Nanobody binding to the divalent-cation tolerance protein CutA

The binder covers a mixed surface of helices, strands and loops on archaeal CutA, where aromatic rings, leucines and prolines lie among several aspartates. It is a 120-residue nanobody that reaches this surface with all three binding loops, CDR1, CDR2 and CDR3. Every structure and binding verdict here is predicted from a modelled interface, not measured.

Target sequence: MYNIAVVTTTLPGNLSDNDVMKFRSSPIEQGLCACSQSQRIDSSYMWKGELQHDAEWSITLKTTLSKLEHLITYLDEAHPYDVPQIVYNKETTTQAYYSWMLETLVD

Starting binder: EVQLVESGGGVVQPGGSLRLSCAASGFRKRPIILYWYRQAAGIERELIASITFFGTKYYVDSVKGRFTISRDNSENTMYLQMNSLRAEDTGLYYCAAKSVRQGGHQEIYWGQGTLVTVSS

Modelled complex:
């Protein structure tokens, strides 16, 4: 099976498309992920006992299992939130996509 | 404790220059947006410039080309370079910072203000 890591994080919805592009591009430029994607989402969460509703950006990053720890460390350091969402799963993909990802993330 | 401290205000003649500083402390992470507001007597505060964590800048039309917002490599200090000052630039200048707390909650913090007086 061809397994990869998929990491999800968020950014505030009031950031511009350009700000979000800079954020999702940086880990690719550093060789930490092969692909990143963003989309606008609506979020609900509790803050000091009160239900909150905000617009956010969802950011999905795809990398190899060997790069996952470095990517997570990078995100934790680079992320502007006090406690960022950093949620990740192992996902199965096709041979061609897996091979492309390995070639893209040459050490 | 989060604190924002402005400095660099003063009295200057029309056409002159001043550089304002905002020192930020007590933030767990660097703020996502830093702002300069100004308040003239009898008027509500006006956003005049901002800079995001990613470097995107905004200026209100009345200061474009005359004011420059920046932040240094330490990311704990923001600056506003004010050139070609006019009488209408007189006011109390506040820095403000937006941070993102646990769960994504955004909060805004304010400085005390620094007075800029442009008079001949």
């Amino acid at each position: 099976m061809y397994n990869i890591a998929v990491v999800t994080t968020t950014l505030p919805g009031n950031l511009s498309d350009n700000d979000v592009m800079k954020f999702r591009s940086s880990p690719i430029e550093q060789g930490l992920c092969a692909c990143s994607q963003s989309q606008r989402i609506d979020s609900s969460y509790m803050w000091k006992g009160e239900l909150q509703h905000d617009a956010e950006w969802s950011i999905t990053l795809k990398t190899t299992l060997s790069k996952l720890e470095h990517l997570i460390t990078y995100l934790d350091e680079a992320h502007p939130y006090d406690v960022p969402q950093i949620v990740y799963n192992k996902e199965t993909t096709t041979q061609a996509y897996y091979s492309w990802m390995l070639e893209t993330l040459v050490d | 404790e989060v604190q924002l401290v402005e400095s660099g205000g003063g009295v200057v003649q029309p056409g002159g220059s001043l550089r304002l500083s905002c020192a930020a402390s007590g933030f767990r992470k660097r703020p996502i947006i830093l702002y300069w507001y100004r308040q003239a007597a009898g008027i509500e505060r006006e956003l005049i410039a901002s800079i995001t964590f990613f470097g995107t800048k905004y200026y209100v039309d009345s200061v474009k080309g005359r004011f420059t917002i920046s932040r240094d490599n330490s990311e704990n200090t923001m600056y506003l370079q004010m050139n070609s000052l006019r009488a209408e630039d007189t006011g109390l200048y506040y820095c403000a910072a937006k941070s993102v707390r646990q769960g994504g909650h955004q909060e805004i913090y304010w400085g005390q203000g620094t007075l800029v007086t442009v008079s001949s």

Numbering is sequential along each chain and follows no antibody scheme. All swaps are in the binder, and each design is built on and compared with the best design so far, initially the starting binder.

1. F54E replaces a CDR2 phenylalanine that lies against target Leu15, Asp19, Lys22 and Phe23. Bearing this swap, the binder is predicted to bind about as strongly, and Phe54 stays. Glutamate gives up Leu15, but binder Ile33 and Phe53 pick it up, which may offset the loss.

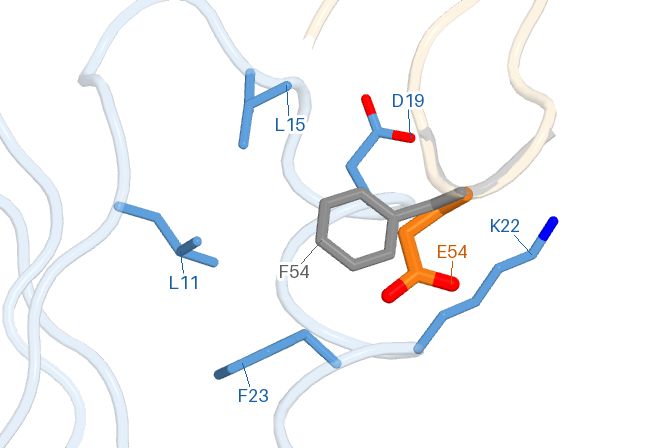
F54E beside target Leu15, Asp19, Lys22 and Phe23, with the old side chain gray, the new one orange and target residues blue. Each close-up shows one of several predicted models, with close polar atoms joined by dashes; the text counts only contacts that most of the models share.

2. E107R reverses the charge of a CDR3 residue that only grazes target Trp47. Modelling estimates that this diminishes binding, so it is dropped. Arginine finds no lasting partner, and hydrogen bonds from binder His105 to target Trp47 and binder Gln106 to target Asn14 disappear. The cost may be indirect.

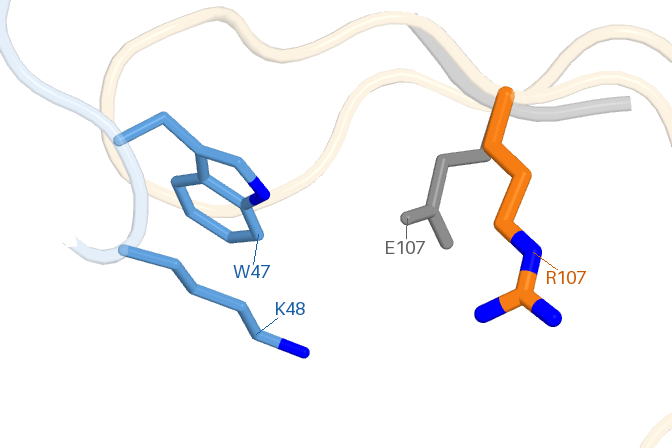
E107R near target Trp47 and Lys48.

3. R101S shortens a CDR3 arginine that rests on target Trp47 and forms a salt bridge with Asp82. Given this swap, the variant is expected to fall short of the best design so far. Serine hardly reaches either partner, suggesting that arginine's length and charge are useful here.

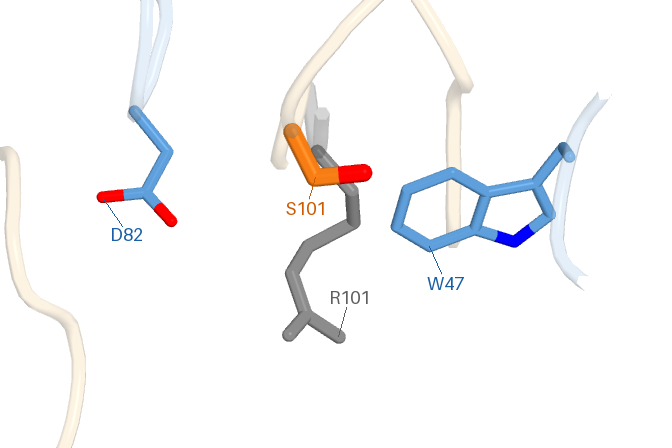
R101S with target Trp47 and Asp82.

4. F54V puts a small, branched side chain in place of the ring touching target Leu15, Asp19, Lys22 and Phe23. The binder is predicted to bind better, and this becomes the best design so far. Valine keeps all but Leu15, while binder Phe53 gains target Leu11, Phe23 and Pro80. A smaller neighbour probably lets Phe53 settle into this hydrophobic patch.

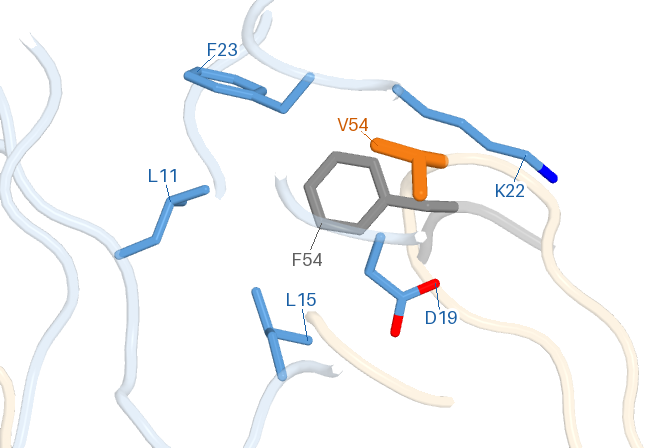
F54V among target Leu11, Leu15, Asp19, Lys22 and Phe23.

5. I32L moves the branch point of a CDR1 side chain nestled against target Pro12, Leu15 and Pro80. The swap is a predicted gain for binding and is carried forward. Leucine has the same partners but may fit them better. Nearby, binder Lys29 trades a hydrogen bond to the backbone of target His79 for a salt bridge with Asp76, which could also help.

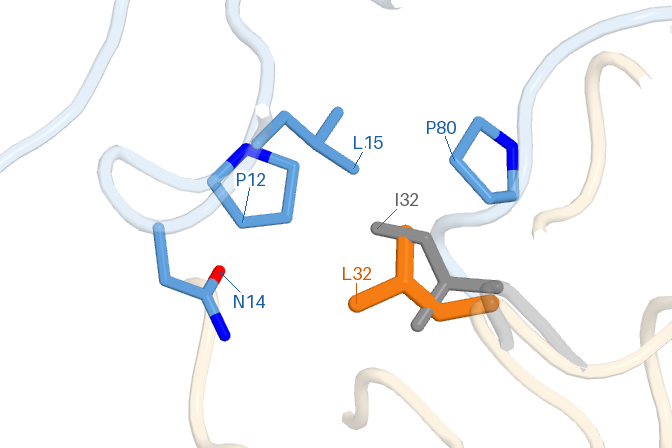
I32L beside target Pro12, Asn14, Leu15 and Pro80.

6. H105V replaces a CDR3 histidine that lies against target Tyr45 and Trp47 and hydrogen-bonds to both. The computed verdict is about neutral, so His105 stays. Valine loses the bond to Trp47 but still touches both rings and adds target Gln52. Covering the rings may matter more than that bond.

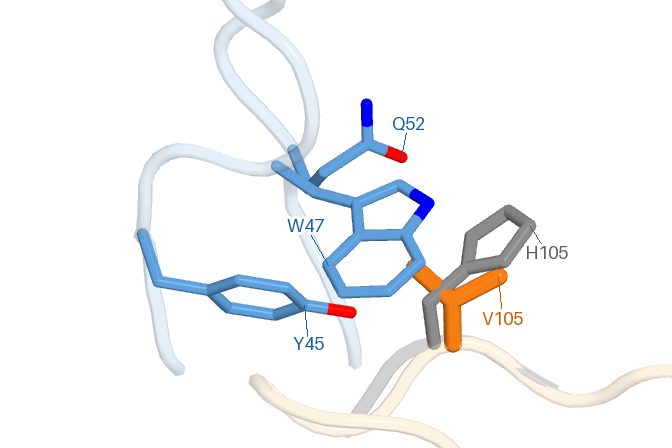
H105V with target Tyr45, Trp47 and Gln52.

7. V100I enlarges a CDR3 valine that touches target Tyr81 and pairs backbone to backbone with Asp82. Bearing isoleucine, the binder is predicted to bind less strongly, and valine stays. Both interactions survive and target Pro12 is added, so the contacts do not explain the decline.

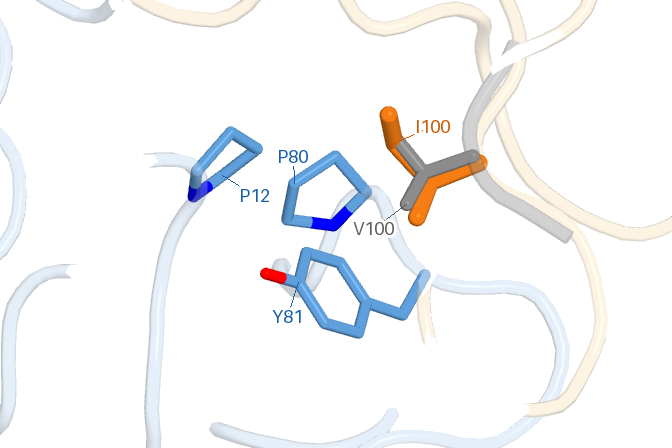
V100I near target Pro12, Pro80 and Tyr81.

8. T56I and Q102P come together. In CDR2, Thr56 hydrogen-bonds to target Asp19 and Lys22, and in CDR3, Gln102 touches target Val83. Modelling estimates diminished binding, and neither is kept. Isoleucine adds target Asn18 but cannot make threonine's hydrogen bonds, while proline adds target Asp82. Binder Arg28 and His105 also lose hydrogen bonds. Lost polar contacts are a plausible cause, though either swap could be responsible.

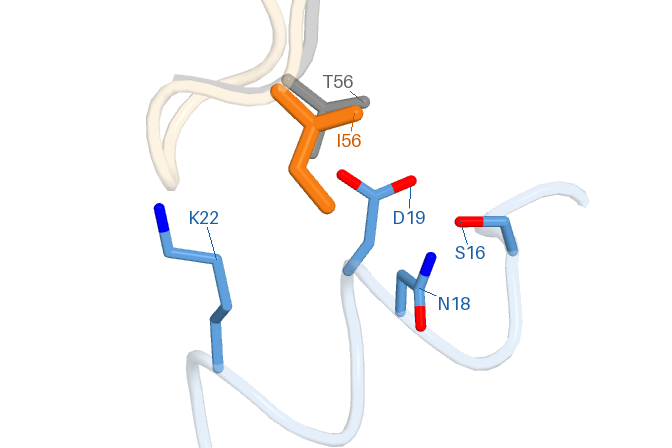
T56I beside target Asn18, Asp19 and Lys22.

9. H105I replaces the histidine on target Tyr45 and Trp47 with isoleucine. The variant is expected to roughly equal the best design so far and is not adopted. Like valine, isoleucine touches both rings and target Gln52, again suggesting that histidine's side-chain hydrogen bond is dispensable.

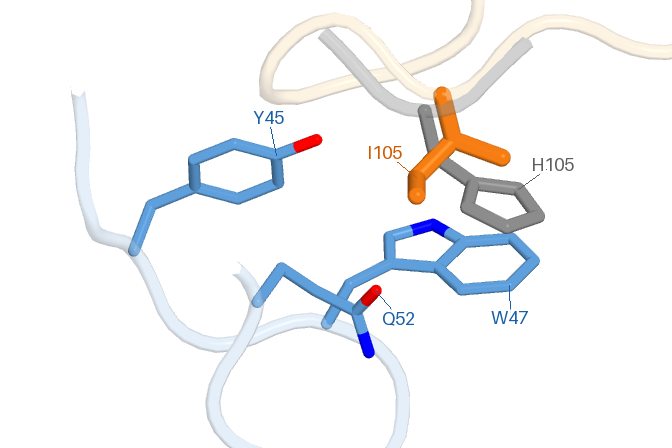
H105I with target Tyr45, Trp47 and Gln52.

10. R30P and F53Y change a CDR1 arginine that skims target Pro80 and the CDR2 ring seated among target Leu11, Leu15, Phe23 and Pro80. With both, the binder is predicted to bind far worse, and the pair is dropped. Tyrosine loses Leu11 and Phe23, and binder Lys29 loses its salt bridge. The hydroxyl may suit the nonpolar patch poorly, or proline may distort CDR1.

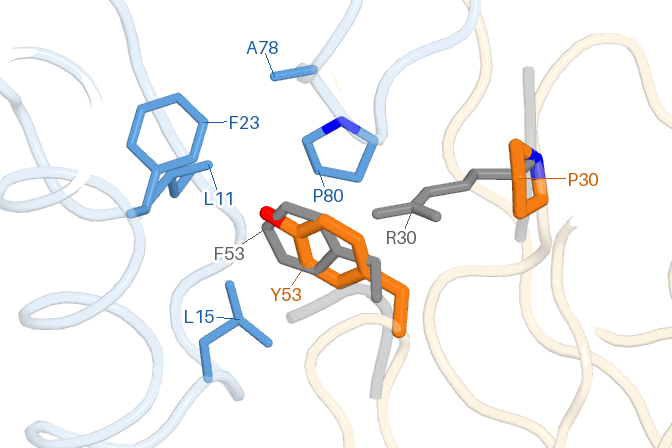
F53Y and R30P with target Leu11, Leu15, Phe23 and Pro80.

11. S99R and G104S both alter CDR3, where Ser99 has no lasting target contact and Gly104 only brushes target Tyr45, Asp54 and Tyr81. Together they are a predicted gain and give the new best design so far. Arg99 forms a salt bridge with target Asp82, and Ser104 hydrogen-bonds to target Asp54. Partnering these acidic groups probably helps, though the credit cannot be divided.

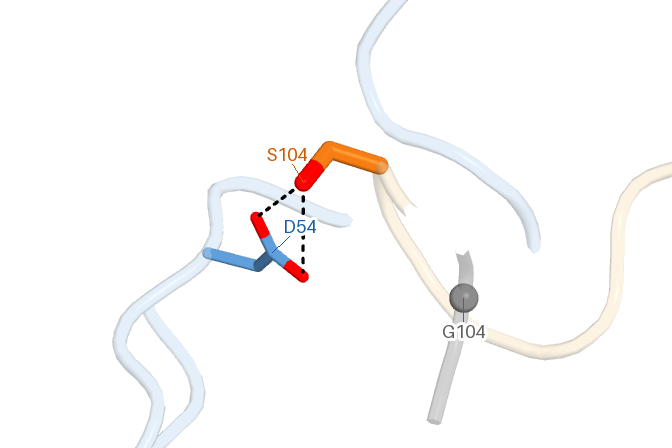
G104S beside target Asp54, with the old binder laid onto the new pose.

12. V54I and G103T enlarge the valine on target Asp19, Lys22 and Phe23 and a CDR3 glycine that grazes target Tyr45 and Tyr81. The computed verdict is destabilizing for binding, so neither stays. Isoleucine keeps valine's partners and threonine leans on Tyr45. Binder Arg101 exchanges its salt bridge to target Asp82 for backbone hydrogen bonds, perhaps reflecting a costly shift in CDR3.

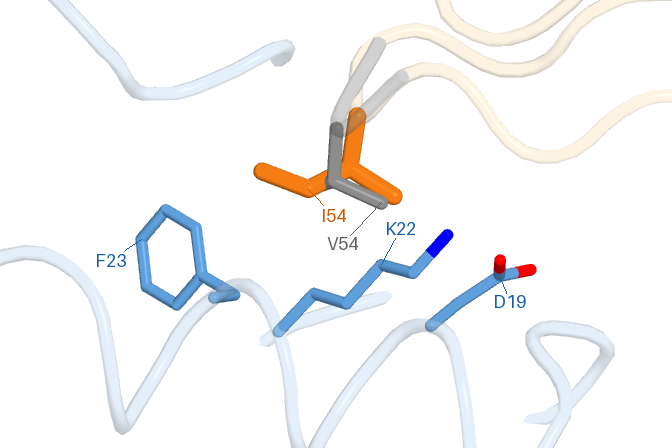
V54I with target Asp19, Lys22 and Phe23.

13. H105Q puts an amide in place of the ring resting on target Tyr45 and Trp47. Bearing it, the binder has about the same predicted strength, and histidine remains. Glutamine hydrogen-bonds to target Tyr45, Trp47 and Gln52, but these bonds may only repay the cost of displacing water.

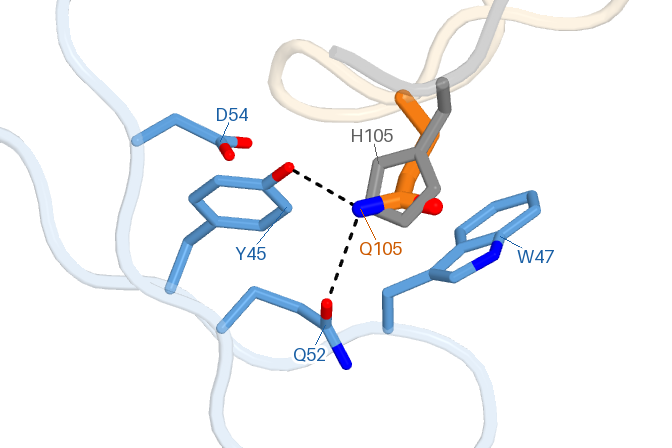
H105Q among target Tyr45, Trp47, Gln52 and Asp54.

14. T56Q and H105L replace the threonine bonded to target Asp19 and Lys22 and the histidine on target Tyr45 and Trp47. Modelling estimates weaker binding, and both are dropped. Glutamine loses the hydrogen bond to Asp19, while leucine keeps both rings. Since position 105 tolerates other swaps, T56Q is the likelier cause, although it is not tested alone.

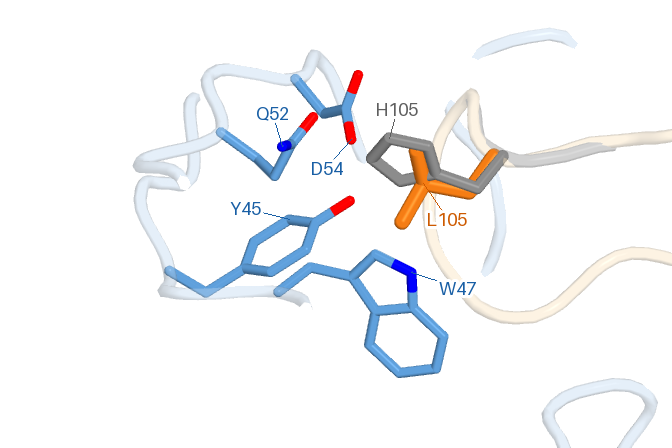
H105L among target Tyr45, Trp47, Gln52 and Asp54.

15. K29Y and F53W change the CDR1 lysine that pairs with target Asp76 and lies along Pro80 and Tyr81, plus the ring on target Leu11, Leu15, Phe23 and Pro80. The variant is expected to fall short of the best design so far. Tryptophan keeps its patch and hydrogen-bonds to the backbone of target Ala78. Tyrosine hydrogen-bonds to Asp76 but forfeits the salt bridge, Pro80 and Tyr81. Those losses or tryptophan's bulk could be responsible.

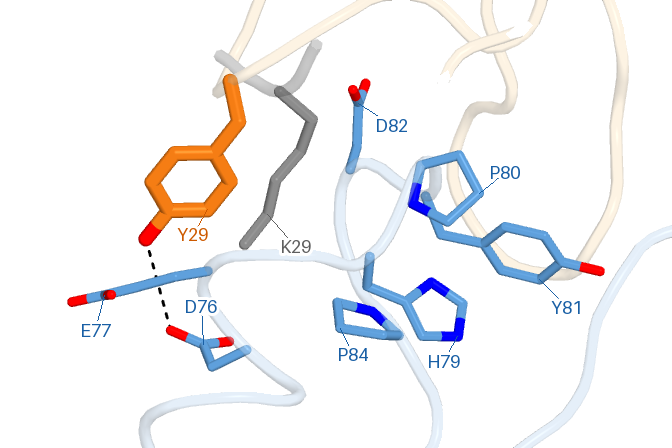
K29Y near target Asp76, Glu77, Pro80 and Tyr81.

16. V54L and R101Y replace the valine on target Asp19, Lys22 and Phe23 and the arginine spanning target Trp47 and Asp82. With both, the binder is predicted to bind worse, and neither is kept. Leucine retains valine's partners. Tyrosine keeps Trp47 and gains backbone hydrogen bonds but makes no salt bridge, and binder Lys29 loses its own. The missing charge pairs may explain the decline.

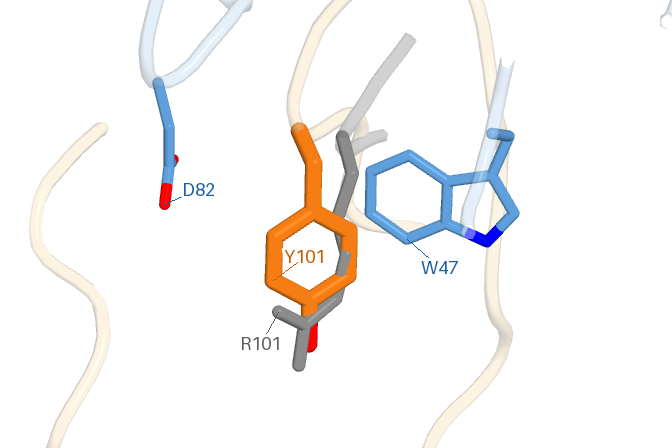
R101Y with target Trp47 and Asp82.

The best overall is design 11, which carries I32L, F54V, S99R and G104S. It is predicted to bind far better than the starting binder, with moderate confidence in the modelled interface.

Final binder: EVQLVESGGGVVQPGGSLRLSCAASGFRKRPLILYWYRQAAGIERELIASITFVGTKYYVDSVKGRFTISRDNSENTMYLQMNSLRAEDTGLYYCAAKRVRQGSHQEIYWGQGTLVTVSS

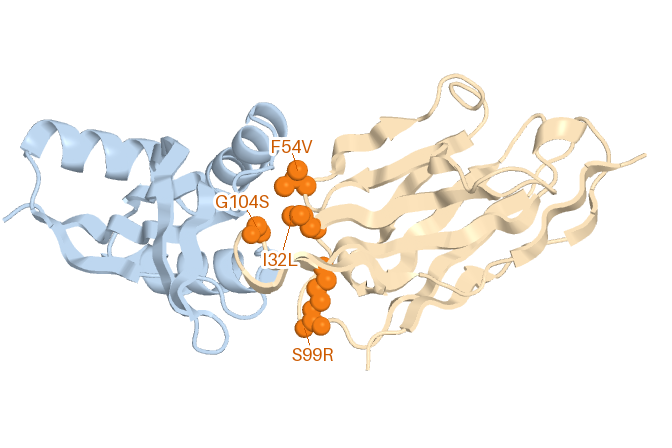
The whole final complex, with the target pale blue, the binder pale orange and side chains that differ from the start as orange spheres.

Against this target, the predictions favor a hydrophobic core flanked by charge pairs. In the core, binder Phe53 covers target Leu11, Leu15, Phe23 and Pro80, supported by leucine at 32 and a compact valine at 54. Around it, they favor partners for the target's aspartates: binder Lys29 for Asp76, Arg99 and Arg101 for Asp82, and the small hydroxyl side chains of Thr56 and Ser104 for Asp19 and Asp54. Of these polar residues, only Arg101 is tested alone. Binder position 105, on target Tyr45 and Trp47, accepts polar or aliphatic side chains.

The predictions disfavor removing the binder's charge at 101, enlarging Val100 to isoleucine and placing arginine at 107. Paired swaps also caution against tyrosine at 53, proline at 30, and replacing Lys29 or Thr56. An added contact alone is no assurance of better predicted binding.